# Fitting a nanobody to Immunity protein 8

How can a nanobody grip a surface where greasy and charged side chains sit close together? This site on Immunity protein 8 from Deinococcus hopiensis mixes aromatic and aliphatic groups with acids and bases, across both strands and loops. A binder has to cover nonpolar surface while leaving polar groups a partner or access to water. All structures and binding effects here are computed rather than measured, so they may be mistaken.

Target sequence: MSSGWSAGTERLPHPYNYGVTYQAEIQSWNIFGDWREPEEYEPADQQDFNLILQFEVGFLGEVGNEVFSIHVASLRFLQRSLLESRVVPLVQSIIVEQWDFSQIRRAIEDHLSNQQYENWEQLQRRTRLIGRSEFD

Starting nanobody: QVQLQESGGGLVQAGGSLRLSCAASGSTSRILAMGWYRQAPGKEREQVAGINSDGSTYYADSVKGRFTISRDNDTVYLQMNSLKPEDTAVYYCAAHAMRSLFSPDPADYWGQGTQVTVSS

Co-folded model of the target and the binder:
């Protein structure tokens, strides 16, 4: 102990730093404000829409998840908005030419899977680059 | 800001009918969907029925064929037929809205709730 140090504790293993990393997993998806599943959802105009997509993210094979929301808008919606407002302050958004849930899902999954994670805080930080946490 | 005003609850015999109403006011242009939830004592709040902006509807399995949701402008209705004692709960109107057009800012608005009691 004990020579006035926390020395014994500083020598304890740090197993979460030692070769233990996790893969991100998106466990579910929904469209905020629409009861249809994203795979069944179709906007009235597939090239002109504006919505919030939500997903639950966690670690593969582990319990626990967190809900994030991402803004998804078509280029045409944003072009109209720029003509009306001259400046559009985008936050945590994906811009697409048309609605294609498979492509949007893949882009979000690729963003998360391009690295491994040592802990939950790293996953949260990475996910916050594209989406808003339910706790924000 | 969105305010929701509920009406139509009450006491009814099993097999009877009630019609709930919910009028939305305020910044209603940002509402994406409206619906009804319910909570019985000692249970978690559950979805009952909903209506999306394009008019498509959702119903929980426990109410399919008995309940009908409809919308007239910013007012939604829930017609409840063939009521059972297990439908007894406080019913809440909800509106789901985007607070921002350019960021992921979901907002949920709730009414104060209206009691529905179905006696056997």
């Amino acid at each position: 102990m004990s020579s006035g140090w926390s020395a014994g504790t500083e020598r304890l293993p740090h197993p979460y730093n030692y070769g233990v990393t996790y893969q991100a997993e998106i466990q579910s998806w929904n469209i905020f404000g629409d009861w249809r599943e994203p795979e069944e959802y179709e906007p009235a105009d597939q090239q002109d829409f504006n919505l919030i997509l939500q997903f639950e993210v966690g670690f593969l094979g582990e319990v626990g998840n967190e809900v994030f929301s991402i803004h998804v808008a078509s280029l045409r919606f944003l072009q109209r908005s720029l003509l009306e407002s001259r400046v559009v302050p985008l936050v945590q958004s994906i811009i697409v030419e048309q609605w294609d849930f498979s492509q949007i899902r893949r882009a979000i999954e690729d963003h998360l899977s391009n690295q491994q994670y040592e802990n939950w805080e790293q996953l949260q930080r990475r996910t916050r680059l594209i989406g808003r946490s339910e706790f924000d | 800001q969105v305010q929701l005003q509920e009406s139509g609850g009450g006491l009814v015999q099993a097999g009877g009918s009630l019609r709930l109403s919910c009028a939305a006011s305020g910044s209603t242009s940002r509402i994406l969907a409206m619906g009804w939830y319910r909570q019985a004592p000692g249970k978690e709040r559950e979805q009952v029925a909903g209506i999306n902006s394009d008019g498509s509807t959702y119903y929980a399995d426990s109410v399919k064929g008995r309940f009908t949701i409809s919308r007239d402008n910013d007012t939604v209705y829930l017609q409840m037929n063939s009521l059972k004692p297990e439908d007894t709960a406080v019913y809440y109107c909800a509106a789901h809205a985007m607070r921002s057009l350019f960021s992921p800012d979901p907002a949920d608005y709730w009414g104060q709730g209206t009691q529905v009691t179905v006696s056997s």

Residues are numbered sequentially along each chain, without an antibody numbering scheme. Each variant is made from the running best, initially the starting nanobody, and compared with it.

## Variant 1

Is predicted binding gained or reduced with L101V and D105L in CDR3?

Result: Greatly reduced, and the model cannot place the binder reliably. Binder Leu101 normally hydrogen-bonds through its backbone to target Asn50 and His71, while binder Asp105 forms a salt bridge with target Arg132. Leucine cannot replace that charge pairing, and branched valine may disturb the loop, but their effects cannot be separated.

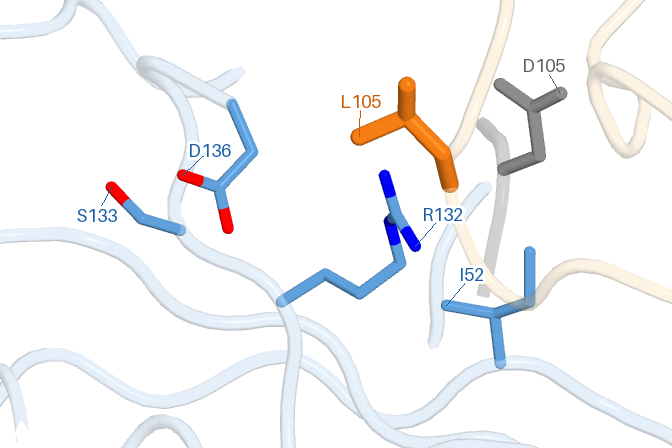
D105L near target Ile52, Arg132 and Asp136, with the old side chain gray, the new one orange and target residues blue. The close-ups each come from a single predicted structure, whose polar contacts are dashed; the text follows the consensus of the predictions, so the two can differ.

## Variant 2

Is modelled binding impaired by N52R in CDR2?

Result: Not at all; it is enhanced, and N52R enters the running best. The asparagine hydrogen-bonds to target Asp34 and the Trp35 backbone. Arginine instead forms a salt bridge with Asp34 and lies against target Tyr41, so its charge and reach probably both help. Nearby, binder Leu32 trades target Phe32 for Asn50 and Ile52, and binder Asp54 gives up its salt bridge with target Arg36.

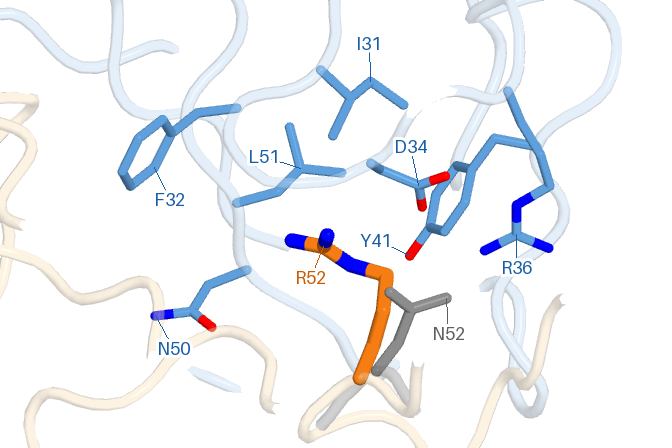
N52R near target Asp34, Arg36 and Tyr41, with the old binder laid onto the new pose.

## Variant 3

Do L32V in CDR1 and R52W in CDR2 improve predicted binding?

Result: No, they make it far worse. Valine only grazes target Phe32, whereas leucine rests against target Asn50, Leu51 and Ile52. Tryptophan hydrogen-bonds to target Asp34 and the Gly33 backbone but cannot form arginine's salt bridge. The pose shifts, and binder Asp54 loses target Tyr41, Pro43 and Phe49. Either mutation could be responsible.

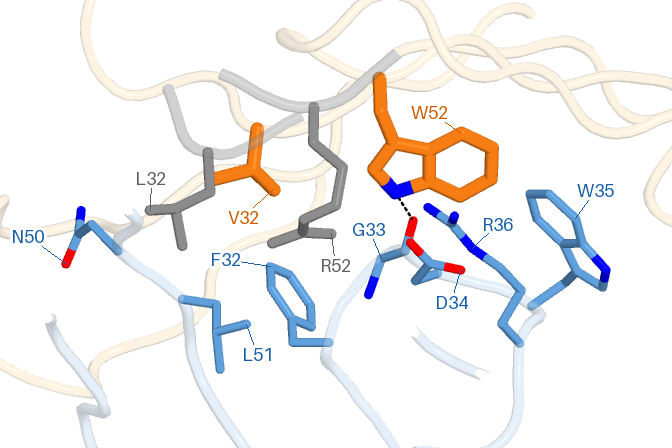
R52W and L32V near target Phe32, Asp34, Trp35 and Asn50.

## Variant 4

Is binding expected to be gained or reduced with D54A and Y58V in CDR2?

Result: Sharply reduced, with no dependable placement of the binder. Alanine cannot make the hydrogen bond from binder Asp54 to target Tyr41. Valine removes the ring of binder Tyr58, which covers target Asp34, Trp35 and Arg36, along with its hydrogen bond to the target Gly33 backbone. This pair alone cannot show which loss matters.

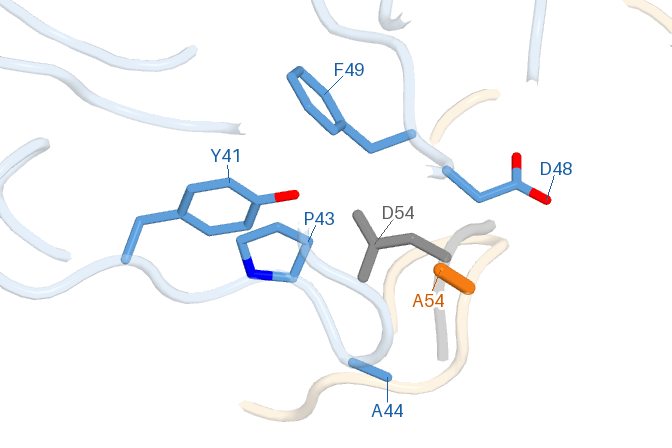
D54A near target Tyr41, Pro43 and Phe49, laid onto the earlier design's pose.

## Variant 5

Is predicted binding impaired by L32V alone?

Result: Yes, severely, and the binder's position becomes uncertain. Valine is also hydrophobic, but it is shorter and branches closer to the backbone, so it probably cannot match leucine's fit against target Asn50, Leu51 and Ile52. This mutation could account for the loss in variant 3, leaving the effect of Trp52 unresolved.

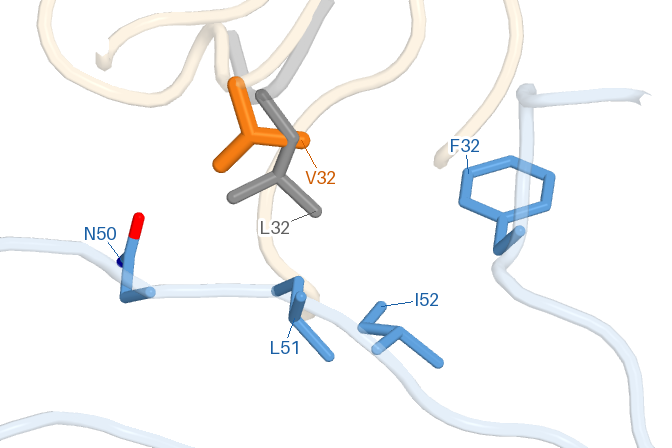
L32V near target Asn50, Leu51 and Ile52, laid onto the earlier design's pose.

## Variant 6

Do D54E in CDR2 and D108R in CDR3 improve modelled binding?

Result: Yes, and both join N52R in the running best. Glutamate keeps aspartate's hydrogen bond to target Tyr41 and its contacts with Pro43 and Phe49, and the longer side chain also hydrogen-bonds to the target Ala44 backbone. Binder Arg108 only brushes target Phe32, which the aspartate rests against. Glutamate's reach is a plausible explanation, but neither mutation is tested alone.

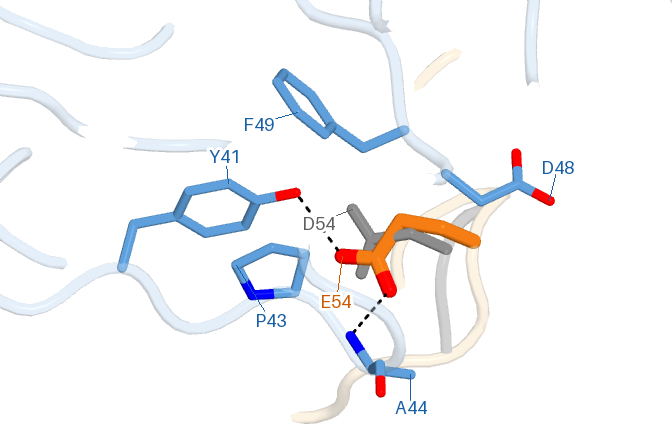
D54E near target Tyr41, Pro43, Ala44 and Phe49.

## Variant 7

Is computed binding gained or reduced with G50L in CDR2 and A107P in CDR3?

Result: Heavily reduced, and no reliable complex emerges. Binder Gly50 and Ala107 make only glancing contact with target Trp35 and Phe32, respectively, so lost contacts explain little. Leucine may crowd the space that glycine leaves, or proline may force an unsuitable loop shape.

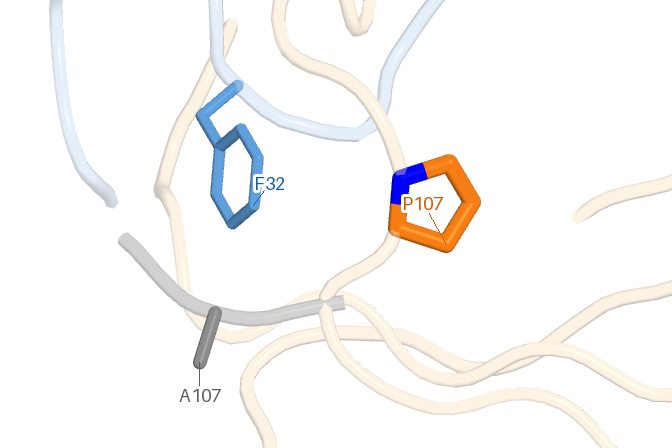
A107P near target Phe32, laid onto the earlier design's pose.

## Variant 8

Is predicted binding impaired by A97I and P104H in CDR3?

Result: Yes, it is impaired. Binder position 97 stays at the edge of the interface with either residue. Binder Pro104, however, nestles among target Ile52, Ser69, Ile70, His71, Gln92 and Arg132. Histidine retains only His71 and adds a hydrogen bond to the target Val91 backbone. Losing proline's compact fit is the likelier cause, though Ile97 may contribute.

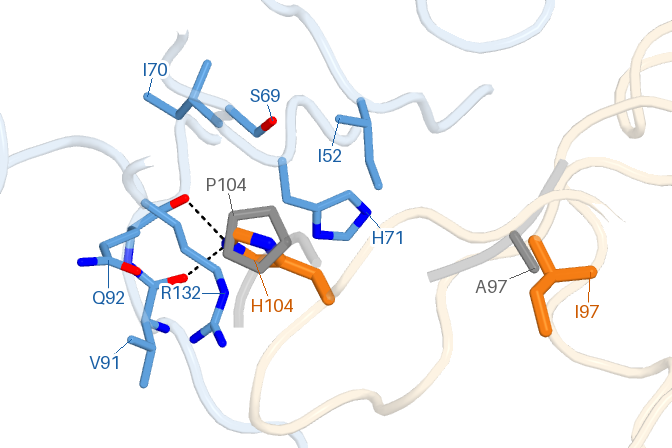
P104H and A97I near target Ile52, His71, Val91 and Arg132.

## Variant 9

Do S56V and Y58S in CDR2 improve predicted binding?

Result: No, they make it worse. Valine touches target Pro43 and Ala44 but lacks the hydroxyl through which binder Ser56 hydrogen-bonds to target Arg36. Serine at 58 keeps only target Trp35 among tyrosine's partners. Binder Arg52 also loses its salt bridge with target Asp34, suggesting that the pair unsettles neighbouring interactions.

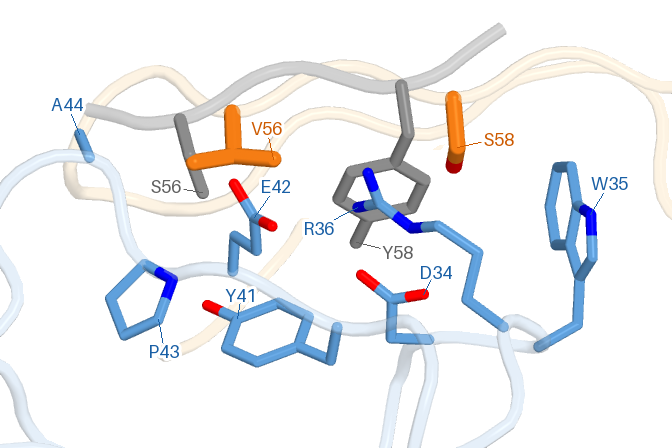
S56V and Y58S near target Asp34, Trp35, Arg36 and Pro43.

## Variant 10

Is modelled binding gained or reduced with Y58V alone?

Result: Neither; it is about unchanged, and the running best keeps Tyr58. Valine gives up target Gly33 and Asp34 but still lies against Trp35 and Arg36, while binder Arg52 gains a hydrogen bond to the target Phe32 backbone. The aromatic ring appears dispensable. That points toward D54A in variant 4, although the surrounding sequence has since changed.

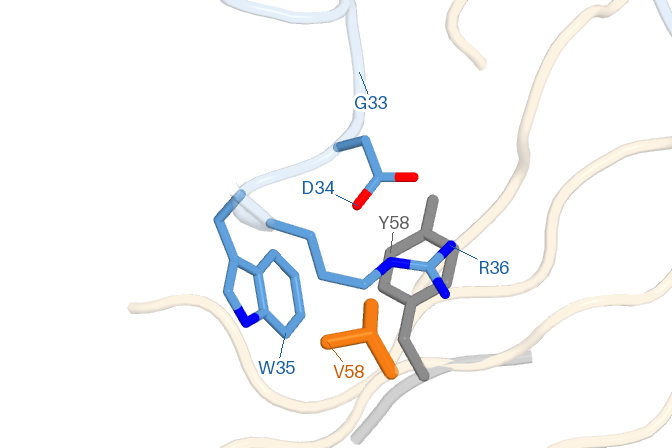
Y58V near target Gly33, Asp34, Trp35 and Arg36.

## Variant 11

Is predicted binding impaired by Y59W in CDR2 and S103D in CDR3?

Result: No, it is roughly preserved, and neither mutation is carried forward. Both aromatic residues only skim target Trp35. Aspartate turns serine's faint contact with target Arg132 into a salt bridge. Binder Asp105 already pairs with that arginine, so another acid may have little to add.

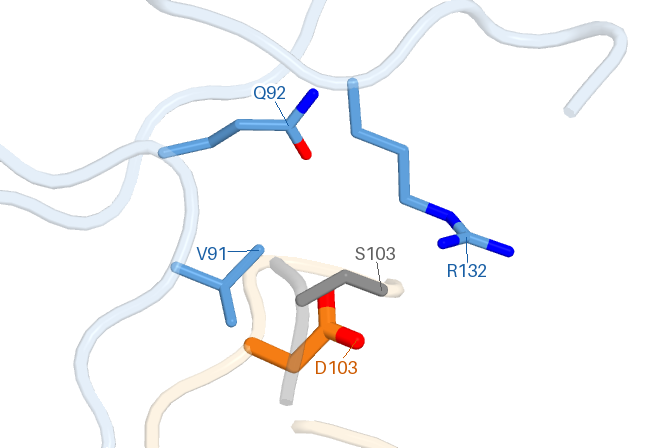
S103D near target Val91, Gln92 and Arg132.

## Variant 12

Do the CDR2 reversions R52N and E54D improve computed binding?

Result: No, they make it much worse. Asparagine offers target Asp34 a hydrogen bond in place of a salt bridge. Aspartate pairs with target Arg36 but abandons Tyr41, Pro43, Ala44 and Phe49. Arg108 remains in the binder, so it cannot sustain the gains by itself; the longer CDR2 side chains appear important, at least as a pair.

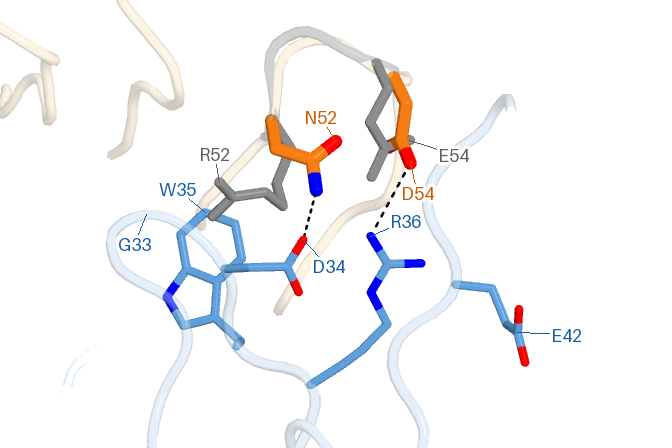
R52N and E54D near target Asp34, Trp35 and Arg36, with the old binder laid onto the new pose.

## Variant 13

Is predicted binding gained or reduced with S56Q in CDR2?

Result: Reduced. Glutamine keeps serine's interactions with target Arg36 and Pro43 and adds a hydrogen bond to the target Glu42 backbone. However, binder Glu54 loses its hold on target Pro43 and Ala44. The larger side chain may be gaining its bond at a neighbour's expense.

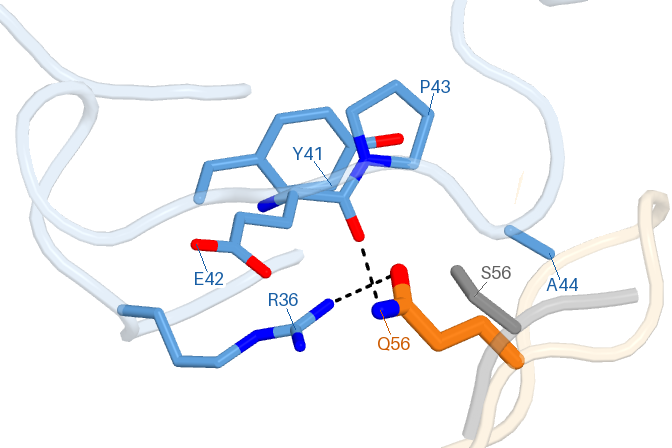
S56Q near target Arg36, Glu42, Pro43 and Ala44.

## Variant 14

Is modelled binding impaired by Y59W alone?

Result: No, it is essentially preserved, and the running best stays as it is. Like tyrosine, tryptophan makes only marginal contact with target Trp35, so the larger ring seems to find little to cover. This also suggests that S103D is close to neutral in variant 11.

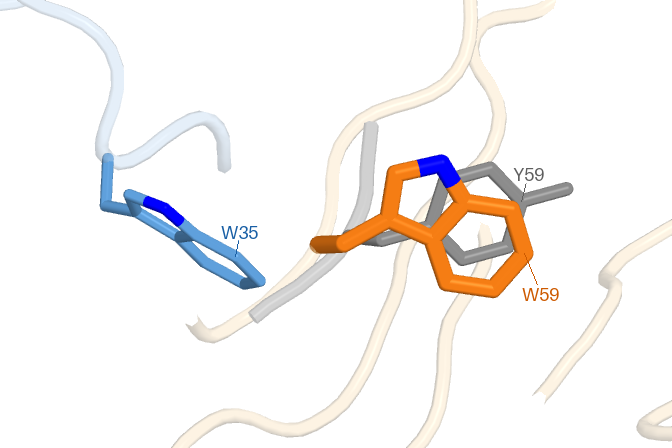
Y59W near target Trp35.

## Variant 15

Do R52K in CDR2 and F102P in CDR3 improve predicted binding?

Result: No, they make it far worse, and the model finds no trustworthy arrangement. Lysine keeps the charge but lacks arginine's flat guanidinium group, which may suit target Asp34 and Tyr41. Proline removes the ring that binder Phe102 sets against target Pro89 and constrains the backbone. The cause could lie with either.

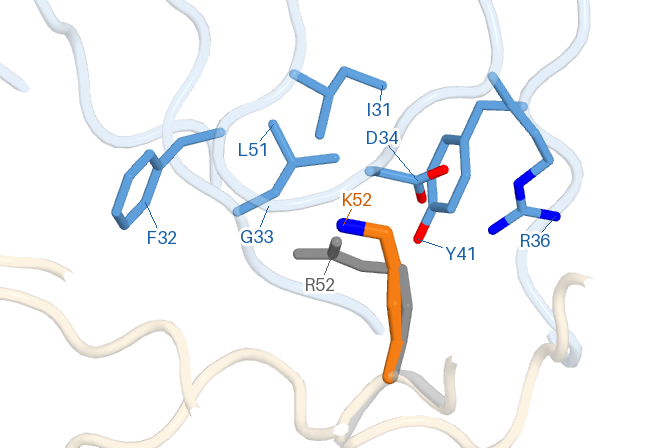
R52K near target Asp34 and Tyr41, laid onto the earlier design's pose.

## What the predictions favor

The best design overall is variant 6, carrying N52R, D54E and D108R. Its interface is modelled with confidence, and its predicted binding is far better than that of the starting nanobody.

Final nanobody: QVQLQESGGGLVQAGGSLRLSCAASGSTSRILAMGWYRQAPGKEREQVAGIRSEGSTYYADSVKGRFTISRDNDTVYLQMNSLKPEDTAVYYCAAHAMRSLFSPDPARYWGQGTQVTVSS

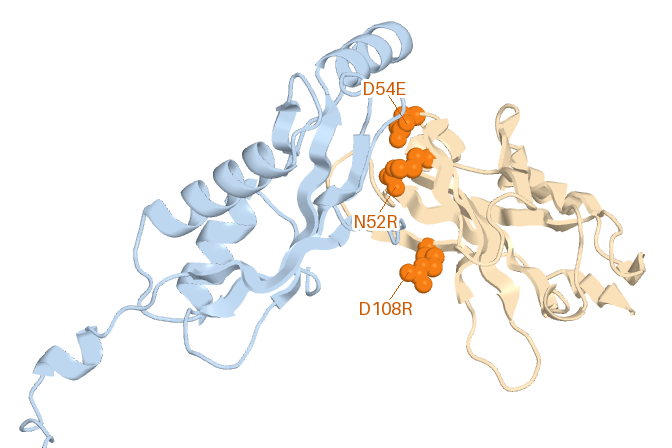
The final complex, with the target pale blue, the binder pale orange and side chains that differ from the start as orange spheres.

In CDR2, the predictions favor long charged side chains: Arg52 to pair with target Asp34, and Glu54 to reach target Tyr41 and the Ala44 backbone. Small, polar Ser56 suits the space beside target Arg36 and Pro43. Binder position 58 accepts tyrosine or valine against target Trp35 and Arg36, and position 59 accepts tyrosine or tryptophan.

In CDR1, they favor leucine at 32, against target Asn50 and Ile52. In CDR3, they support keeping compact Pro104 beside target Ser69 to His71, acidic Asp105 at target Arg132 and aromatic Phe102 at target Pro89, though this evidence comes from paired mutations.

The clearest changes to avoid are shortening binder Leu32, shortening Arg52 and Glu54 together, and enlarging Ser56 to glutamine. Bulk at binder position 50 and new CDR3 prolines also warrant caution. An added hydrogen bond or salt bridge is no guarantee of better predicted binding, especially when it displaces a neighbour's contacts.